# Substitutions in a minibinder against a YceI-like protein

The target was the lipid/polyisoprenoid-binding YceI-like domain-containing protein.

Target sequence: MPEPAATTPLPAVQAGAWVLDPARTRVRLQHKTMWGMVTVKGGFTSVDGEGEVLPDGSASGTLTIDAASVDTGHAKRDAHLRSADFFDTDRHAALVFTAHRATPDPRGAVEIAGELTVRGTTRPLAFTATAPGATADGVTLTAELSVDPADFGLTWNKLGMMKGQTAITVEAHFIRGRA

Starting binder: MSVKERLREILSSWKRIKVQRLGFIDSNGDKNTVYKYQPEDSDDDDAAEFLVEVIDPDGKVKYYLFYGDQFADGEVN

In silico complex, binder last:
Amino acid sequence: MPEPAATTPLPAVQAGAWVLDPARTRVRLQHKTMWGMVTVKGGFTSVDGEGEVLPDGSASGTLTIDAASVDTGHAKRDAHLRSADFFDTDRHAALVFTAHRATPDPRGAVEIAGELTVRGTTRPLAFTATAPGATADGVTLTAELSVDPADFGLTWNKLGMMKGQTAITVEAHFIRGRA
Amino acid sequence: MSVKERLREILSSWKRIKVQRLGFIDSNGDKNTVYKYQPEDSDDDDAAEFLVEVIDPDGKVKYYLFYGDQFADGEVN
């Protein structure tokens, strides 16, 4: 019979409610376009979230991103990304990641399993994060992952110019919530 | 603006031009050639412009113009 997964609490992280600090949180994305000849770099300027840490050190939570807050540094591109060709933000205002389980391990990694919703489509998403320097007052989770935009119905790809997957870098800072 | 008109503007107003080229056959069997034009003194890909020549197996040619700071709005001839 398989053993249950071992959970090793991060030493400073106490059970209870934790909330995202938007000012210290970054969600960045990067995607090659123009047949690989341009790398679009950007992020979202409006992010919120919450989590709960269980007594065994495992956690659950939600990260909510305002899709219309996409910012790649160029107004025409950002307007196109908000349109029905991409995020369709008038109909789908939020990108939502729900972590059903986040499990710290003895090496300080955090295994996260959950679901990502983009443009009204929900897909399972699992990845490894790290939490270096967690304290009783704050924890920063960092992760690098890639997603295929086509899995979420983002299939605009005129003349094949949009290559590959979207690279995502997350730096999510959580602080103790009030009980 | 047509592709020819935009190319003339680039050649007449930009002091020096860097040109990069990429060719491939797409899933329809069409030969695609992408030309990236940017000022030689710029490394900013968002300032680049892209001319795409698409030749189908019968030899019929279409041209497209794209700008690096946007995903562009359409086909030109």
């Amino acid at each position: 019979m398989p053993e249950p997964a071992a959970t090793t609490p991060l030493p400073a992280v106490q059970a209870g409610a934790w909330v995202l600090d938007p000012a210290r949180t970054r969600v960045r994305l990067q995607h090659k376009t123009m047949w690989g000849m341009v790398t679009v770099k950007g992020g979202f300027t409006s992010v919120d979230g919450e989590g709960e840490v269980l007594p065994d050190g495992s956690a659950s939570g939600t990260l909510t991103i305002d899709a219309a807050s996409v910012d790649t540094g160029h107004a025409k591109r950002d307007a196109h990304l908000r349109s029905a060709d991409f995020f369709d933000t008038d109909r789908h205002a939020a990108l939502v990641f729900t972590a059903h389980r986040a499990t710290p391990d003895p090496r300080g990694a955090v295994e996260i399993a959950g679901e990502l919703t983009v443009r009204g489509t929900t897909r399972p998403l699992a990845f490894t994060a790290t939490a270096p320097g967690a304290t009783a007052d704050g924890v920063t989770l960092t992760a690098e992952l890639s997603v295929d935009p086509a899995d979420f119905g983002l299939t605009w790809n005129k003349l094949g110019m949009m290559k590959g997957q979207t690279a995502i870098t997350v730096e999510a800072h959580f602080i103790r919530g009030r009980a | 603006m047509s592709v020819k008109e935009r190319l003339r503007e680039i050649l007449s107003s930009w002091k020096r031009i860097k040109v990069q080229r990429l060719g491939f056959i797409d899933s329809n069997g069409d030969k695609n050639t992408v030309y990236k034009y940017q000022p030689e003194d710029s490394d900013d890909d968002d300032a680049a412009e892209f001319l795409v020549e698409v030749i189908d197996p019968d030899g019929k040619v279409k041209y497209y113009l794209f700008y690096g700071d946007q995903f562009a709005d359409g086909e030109v001839n």

All structures and binding outcomes here were computed rather than measured.

## Step 1: Asp45→Tyr

Asp45→Tyr was predicted to weaken binding greatly. The binder's loop aspartate had rested against target Val38, and the variant could not be placed reliably. An aromatic ring may have been too bulky there. The starting binder remained the reference, the best design so far.

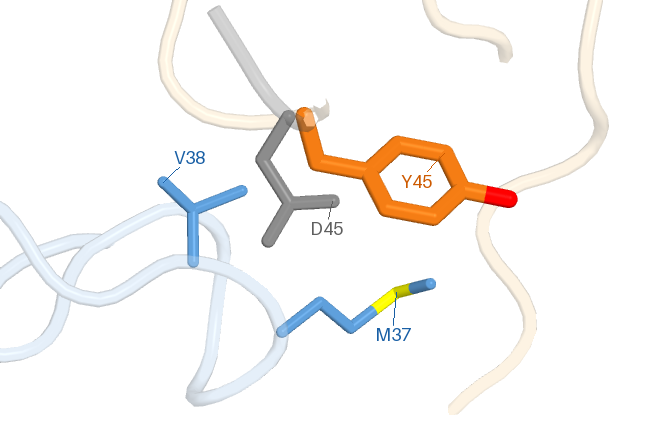
Asp45→Tyr near target Met37 and Val38, with the old side chain gray, the new one orange and target residues blue. The close-ups each come from a single predicted structure, whose polar contacts are dashed; only those that persist from model to model count as bonds in the text.

## Step 2: Leu22→Phe + Val52→Phe + Phe66→Leu + Asp69→Leu

The expected effect of this set on affinity was severely detrimental. Binder strand residues Leu22, Val52 and Phe66 had converged on target Trp35, while loop residue Asp69 met target His74. No dependable pose emerged. Crowding around the tryptophan was plausible, but no single substitution could be blamed.

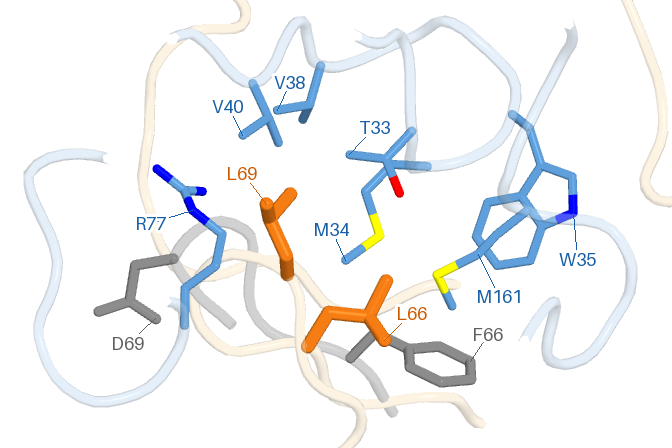
Asp69→Leu and Phe66→Leu, overlaid on the earlier pose near target Met34, Trp35, Arg77 and Met161.

## Step 3: Ala72→Ile

The Ala72→Ile variant had much stronger predicted binding than the reference and replaced it. On the binder's fifth strand, alanine had made no steady contact, and isoleucine only grazed target Lys76.

The benefit may have been indirect. Binder Asp69 gained a salt bridge to target Arg77 and contacts with Thr33 and Met34. Meanwhile, hydrogen bonds from binder Asp46 to target His74 and from the binder's Gly68 backbone to Arg77 disappeared, and binder Phe66 left target Trp35.

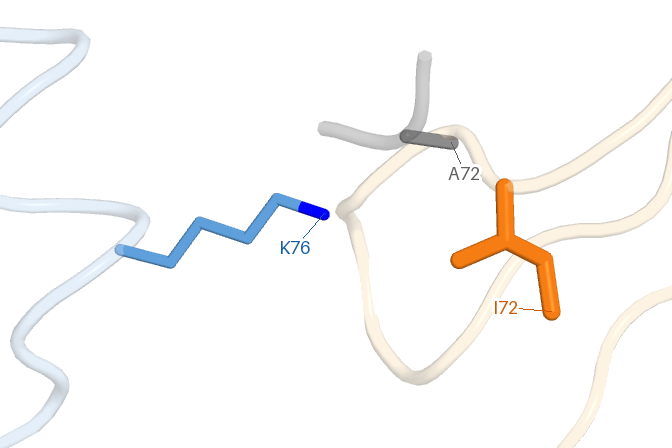
Ala72→Ile beside target Lys76, with the old binder overlaid on the new pose.

## Step 4: Asp46→Arg + Asp69→Thr

We estimated that this pair sharply diminished binding. Both binder loop aspartates had formed salt bridges with target Arg77, and the variant had no trustworthy pose. Removing both negative charges while adding a positive one probably made the loops a poor match for that arginine.

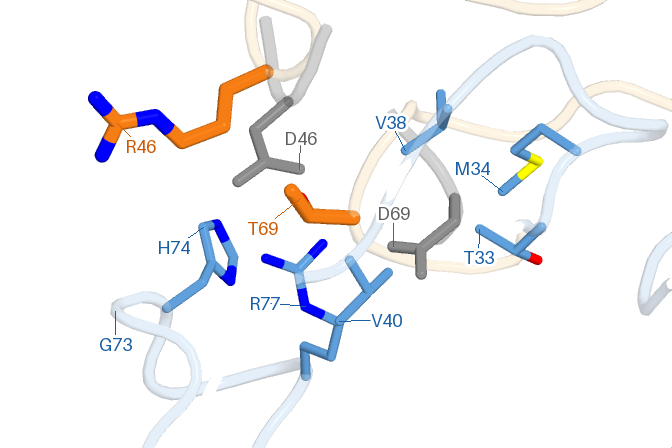
Asp46→Arg and Asp69→Thr near target Thr33, Met34, His74 and Arg77.

## Step 5: Glu49→Ile + Val54→Ile + Tyr67→Gln + Gly74→Ser

Together these substitutions strengthened predicted binding, and all entered the reference. None of these binder strand positions had touched the target steadily, and afterwards only Ile54 brushed target Leu159. A longer aliphatic side chain could suit that leucine, but so faint a contact hardly explained the gain.

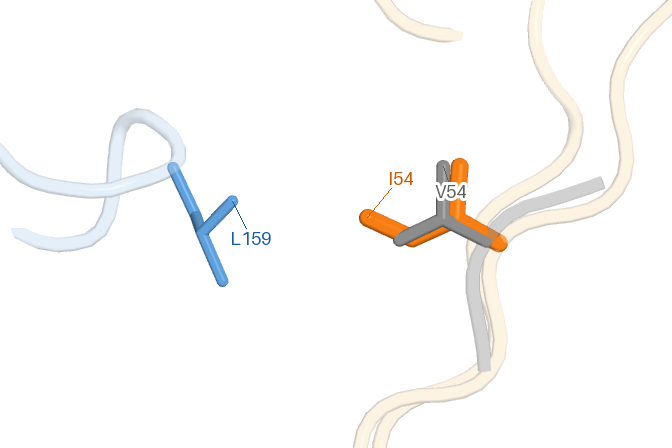
Val54→Ile beside target Leu159.

## Step 6: Tyr64→Met + Gln70→Trp

The computed effect of this pair on affinity was detrimental. On the binder's fourth strand, Met64 kept the tyrosine's contact with target Leu159. On the fifth, Trp70 retained target His74 and added Lys76. However, binder Val34 lost target Met37 and binder Phe66 lost target Lys158, suggesting a poorer fit elsewhere. Neither substitution was kept.

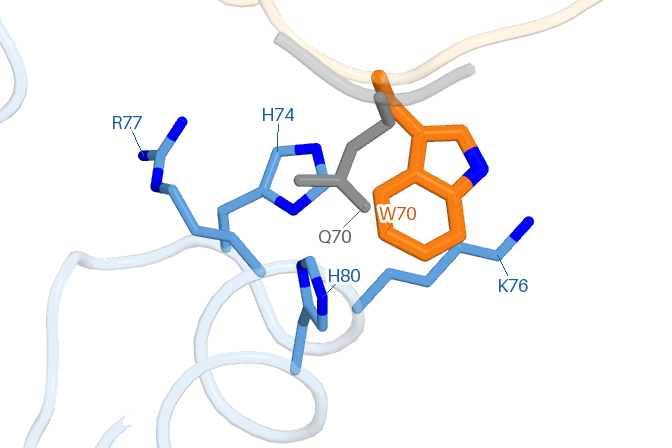
Gln70→Trp among target His74, Lys76, Arg77 and His80.

## Step 7: Ile49→Glu + Gly68→Ser

With this pair, modelled binding was stronger than that of the reference, and both were carried forward. Binder position 49 returned to glutamate, still without steady contact. In the binder loop, Gly68 had only skimmed target Met34, whereas Ser68 hydrogen-bonded to target Arg77.

Binder Gln67 also gained a hydrogen bond to target His74, and binder Tyr64 reached target Lys158. The new polar contacts offered a likely explanation, although the restored negative charge could also have helped.

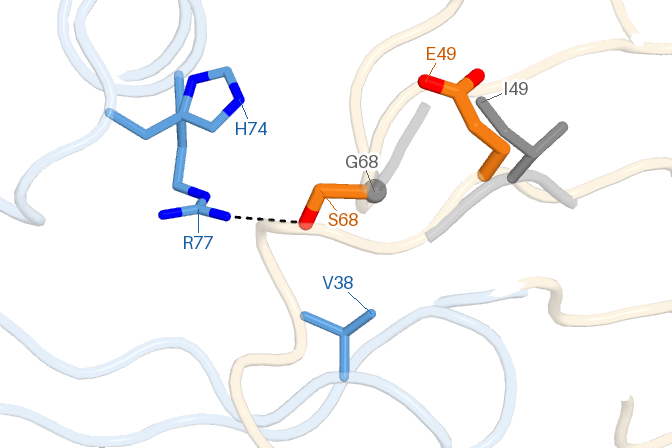
Ile49→Glu and Gly68→Ser with target Val38, His74 and Arg77.

## Step 8: Phe66→Trp + Gln70→Ile

Our calculations indicated that this pair greatly diminished binding. Binder Phe66 had nestled among target Met34, Lys158, Leu159 and Met161, while binder Gln70 lay against target His74, Lys76 and Arg77. The variant's placement was uncertain. Tryptophan may have overfilled the first site, or isoleucine may have suited the polar second site poorly.

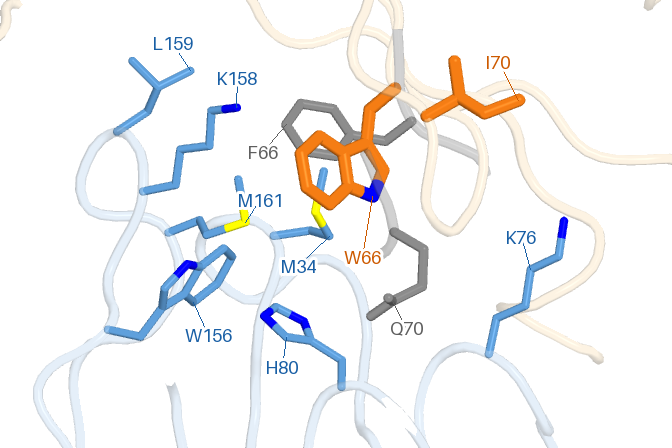
Phe66→Trp and Gln70→Ile near target Met34, Lys76, Lys158, Leu159 and Met161.

## Step 9: Lys36→Trp + Tyr64→Leu

These substitutions were predicted to weaken binding severely. Lys36, on the binder's second strand, had lain against target Met37 and hydrogen-bonded to its backbone, while binder Tyr64 covered target Lys158 and Leu159. No convincing complex emerged, perhaps because a rigid indole could not mimic lysine's flexible donor, or because leucine lacked tyrosine's reach.

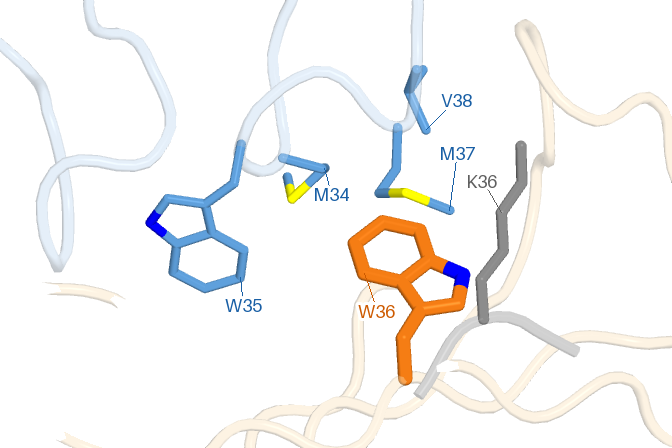
Lys36→Trp beside target Met34, Trp35, Met37 and Val38.

## Step 10: Gln67→Met

For Gln67→Met, the expected effect on affinity was strongly detrimental. This fourth-strand glutamine had hydrogen-bonded to target His74. Methionine, similar in length but lacking the amide, made no steady contact.

The binder shifted, and its Leu22, Asp45 and Tyr64 lost their respective contacts with target Met37, Thr39 and Lys158. New contacts, including binder Phe71 with target Arg77 and His80, apparently did not compensate.

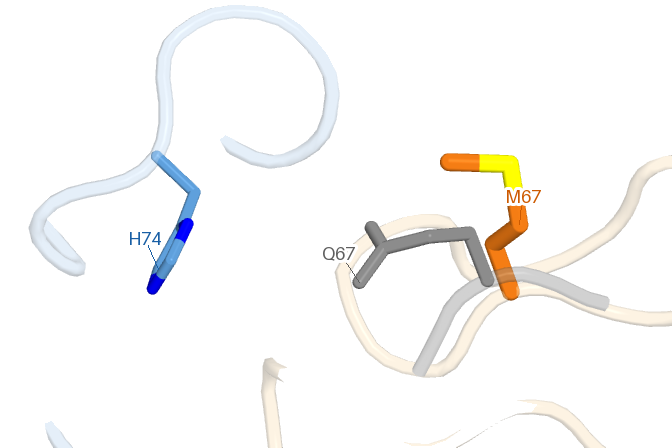
Gln67→Met beside target His74.

## Step 11: Phe50→Ser + Tyr64→Arg

This variant's predicted binding was far weaker than that of the reference. Phe50, on the binder's third strand, had spanned target Met34, Met37 and Val38, and binder Tyr64 had met target Lys158 and Leu159. The pose was unresolved. Serine presumably gave up hydrophobic burial, and arginine may have repelled Lys158.

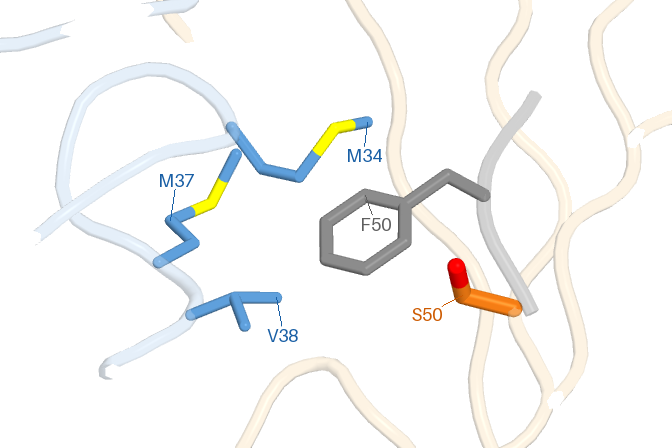
Phe50→Ser, overlaid on the earlier pose near target Met34, Met37 and Val38.

## Step 12: Phe66→Glu + Ser68→Ile

We estimated that these substitutions reduced binding drastically. Binder Glu66 kept target Met34 but lost Lys158, Leu159 and Met161, as might be expected of a carboxylate in a largely nonpolar site. Binder Ile68 lost the serine's hydrogen bond to target Arg77. The pose moved, creating a salt bridge from binder Asp69 to Lys158 but breaking the bond from binder Gln67 to target His74.

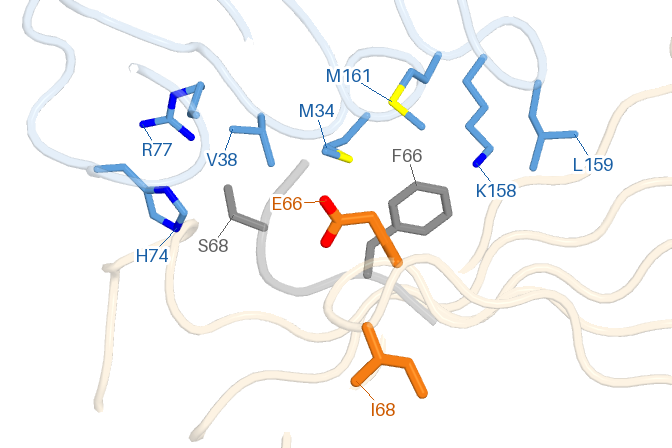
Phe66→Glu and Ser68→Ile near target Met34, Arg77, Lys158, Leu159 and Met161.

## Step 13: Gln67→Tyr

Gln67→Tyr greatly weakened modelled binding. Restoring the binder's original tyrosine removed the hydrogen bond to target His74 and left this position without steady contact. As with methionine, binder Leu22 lost target Met37, and binder Asp45 lost its bond to the target's Thr39 backbone. Both results suggested that, in this reference, glutamine helped seat the wider interface.

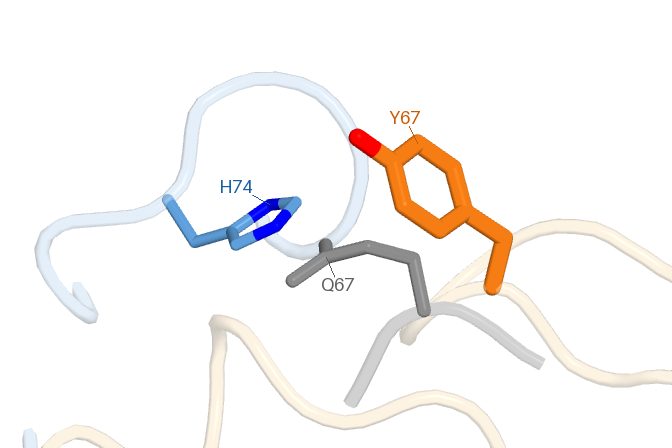
Gln67→Tyr beside target His74.

## Step 14: Ala48→Ser + Val61→Ile

The predicted effect of this pair on affinity was highly detrimental. Neither binder residue, Ala48 in a loop or Val61 on the fourth strand, had contacted the target consistently, and the variant could not be positioned with confidence. The contacts did not explain the loss.

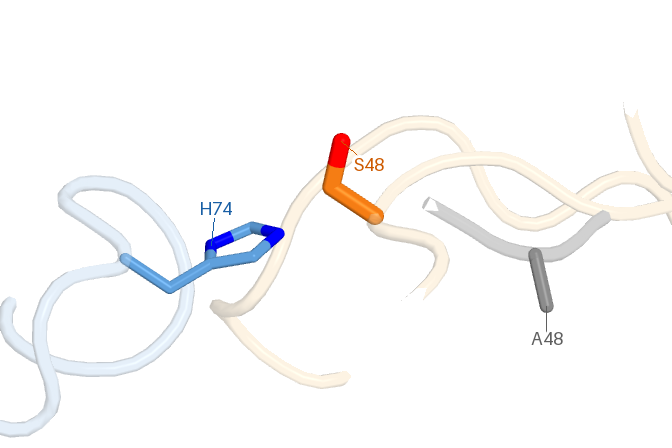
Ala48→Ser, overlaid on the earlier pose near target His74.

## Step 15: Val34→Tyr + Ser68→Leu

With these substitutions, computed binding fell far below that of the reference. Val34, on the binder's second strand, had touched target Trp35, and binder Ser68 had bonded to target Arg77. No reliable pose was found. Leucine's side chain could not supply that hydrogen bond, and tyrosine may have crowded the tryptophan.

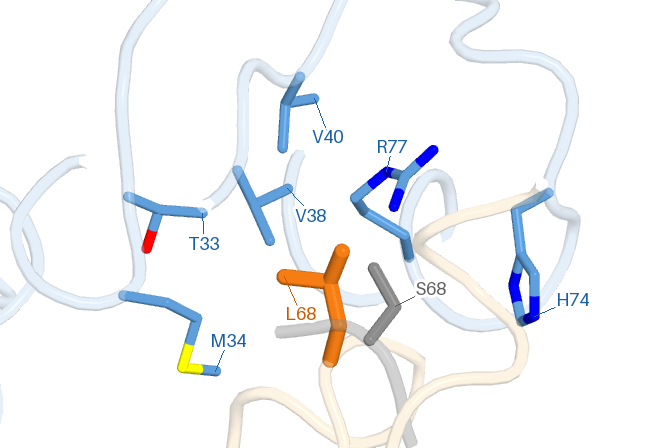
Ser68→Leu near target Thr33, Met34, His74 and Arg77.

## The resulting design and what the target favored

The best design was the reference from step 7, carrying Val54→Ile + Tyr67→Gln + Gly68→Ser + Ala72→Ile + Gly74→Ser. Its interface was confidently modelled, and its predicted binding was far stronger than the starting binder's.

Final binder: MSVKERLREILSSWKRIKVQRLGFIDSNGDKNTVYKYQPEDSDDDDAAEFLVEIIDPDGKVKYYLFQSDQFIDSEVN

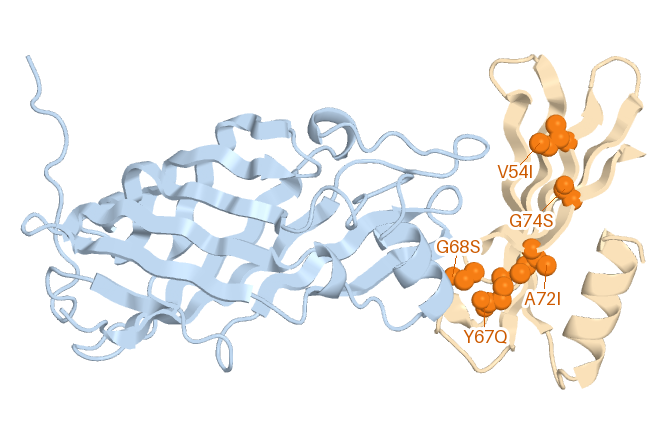
The final complex, with the target pale blue, the binder pale orange and side chains that differ from the start as orange spheres.

The predictions favored a hydrophobic binder face: Leu22, Phe24, Val34 and Val52 around target Trp35, Phe50 across target Met34, Met37 and Val38, and aromatic Tyr64 and Phe66 against target Lys158 and Leu159. Alongside it, binder Lys36 and Asp45 hydrogen-bonded to the target backbone.

Around target His74 and Arg77, they favored polar binder side chains: acids at 46 and 69, a small hydrogen-bonding residue at 68, and glutamine at 67 and 70. Single substitutions supported Asp45, Gln67 and Ile72 most directly, while the other preferences rested on contacts or combined changes. The predictions argued against extra bulk around Trp35, loss of the interface aromatics, and hydrophobic or positive replacements for the partners of His74 and Arg77.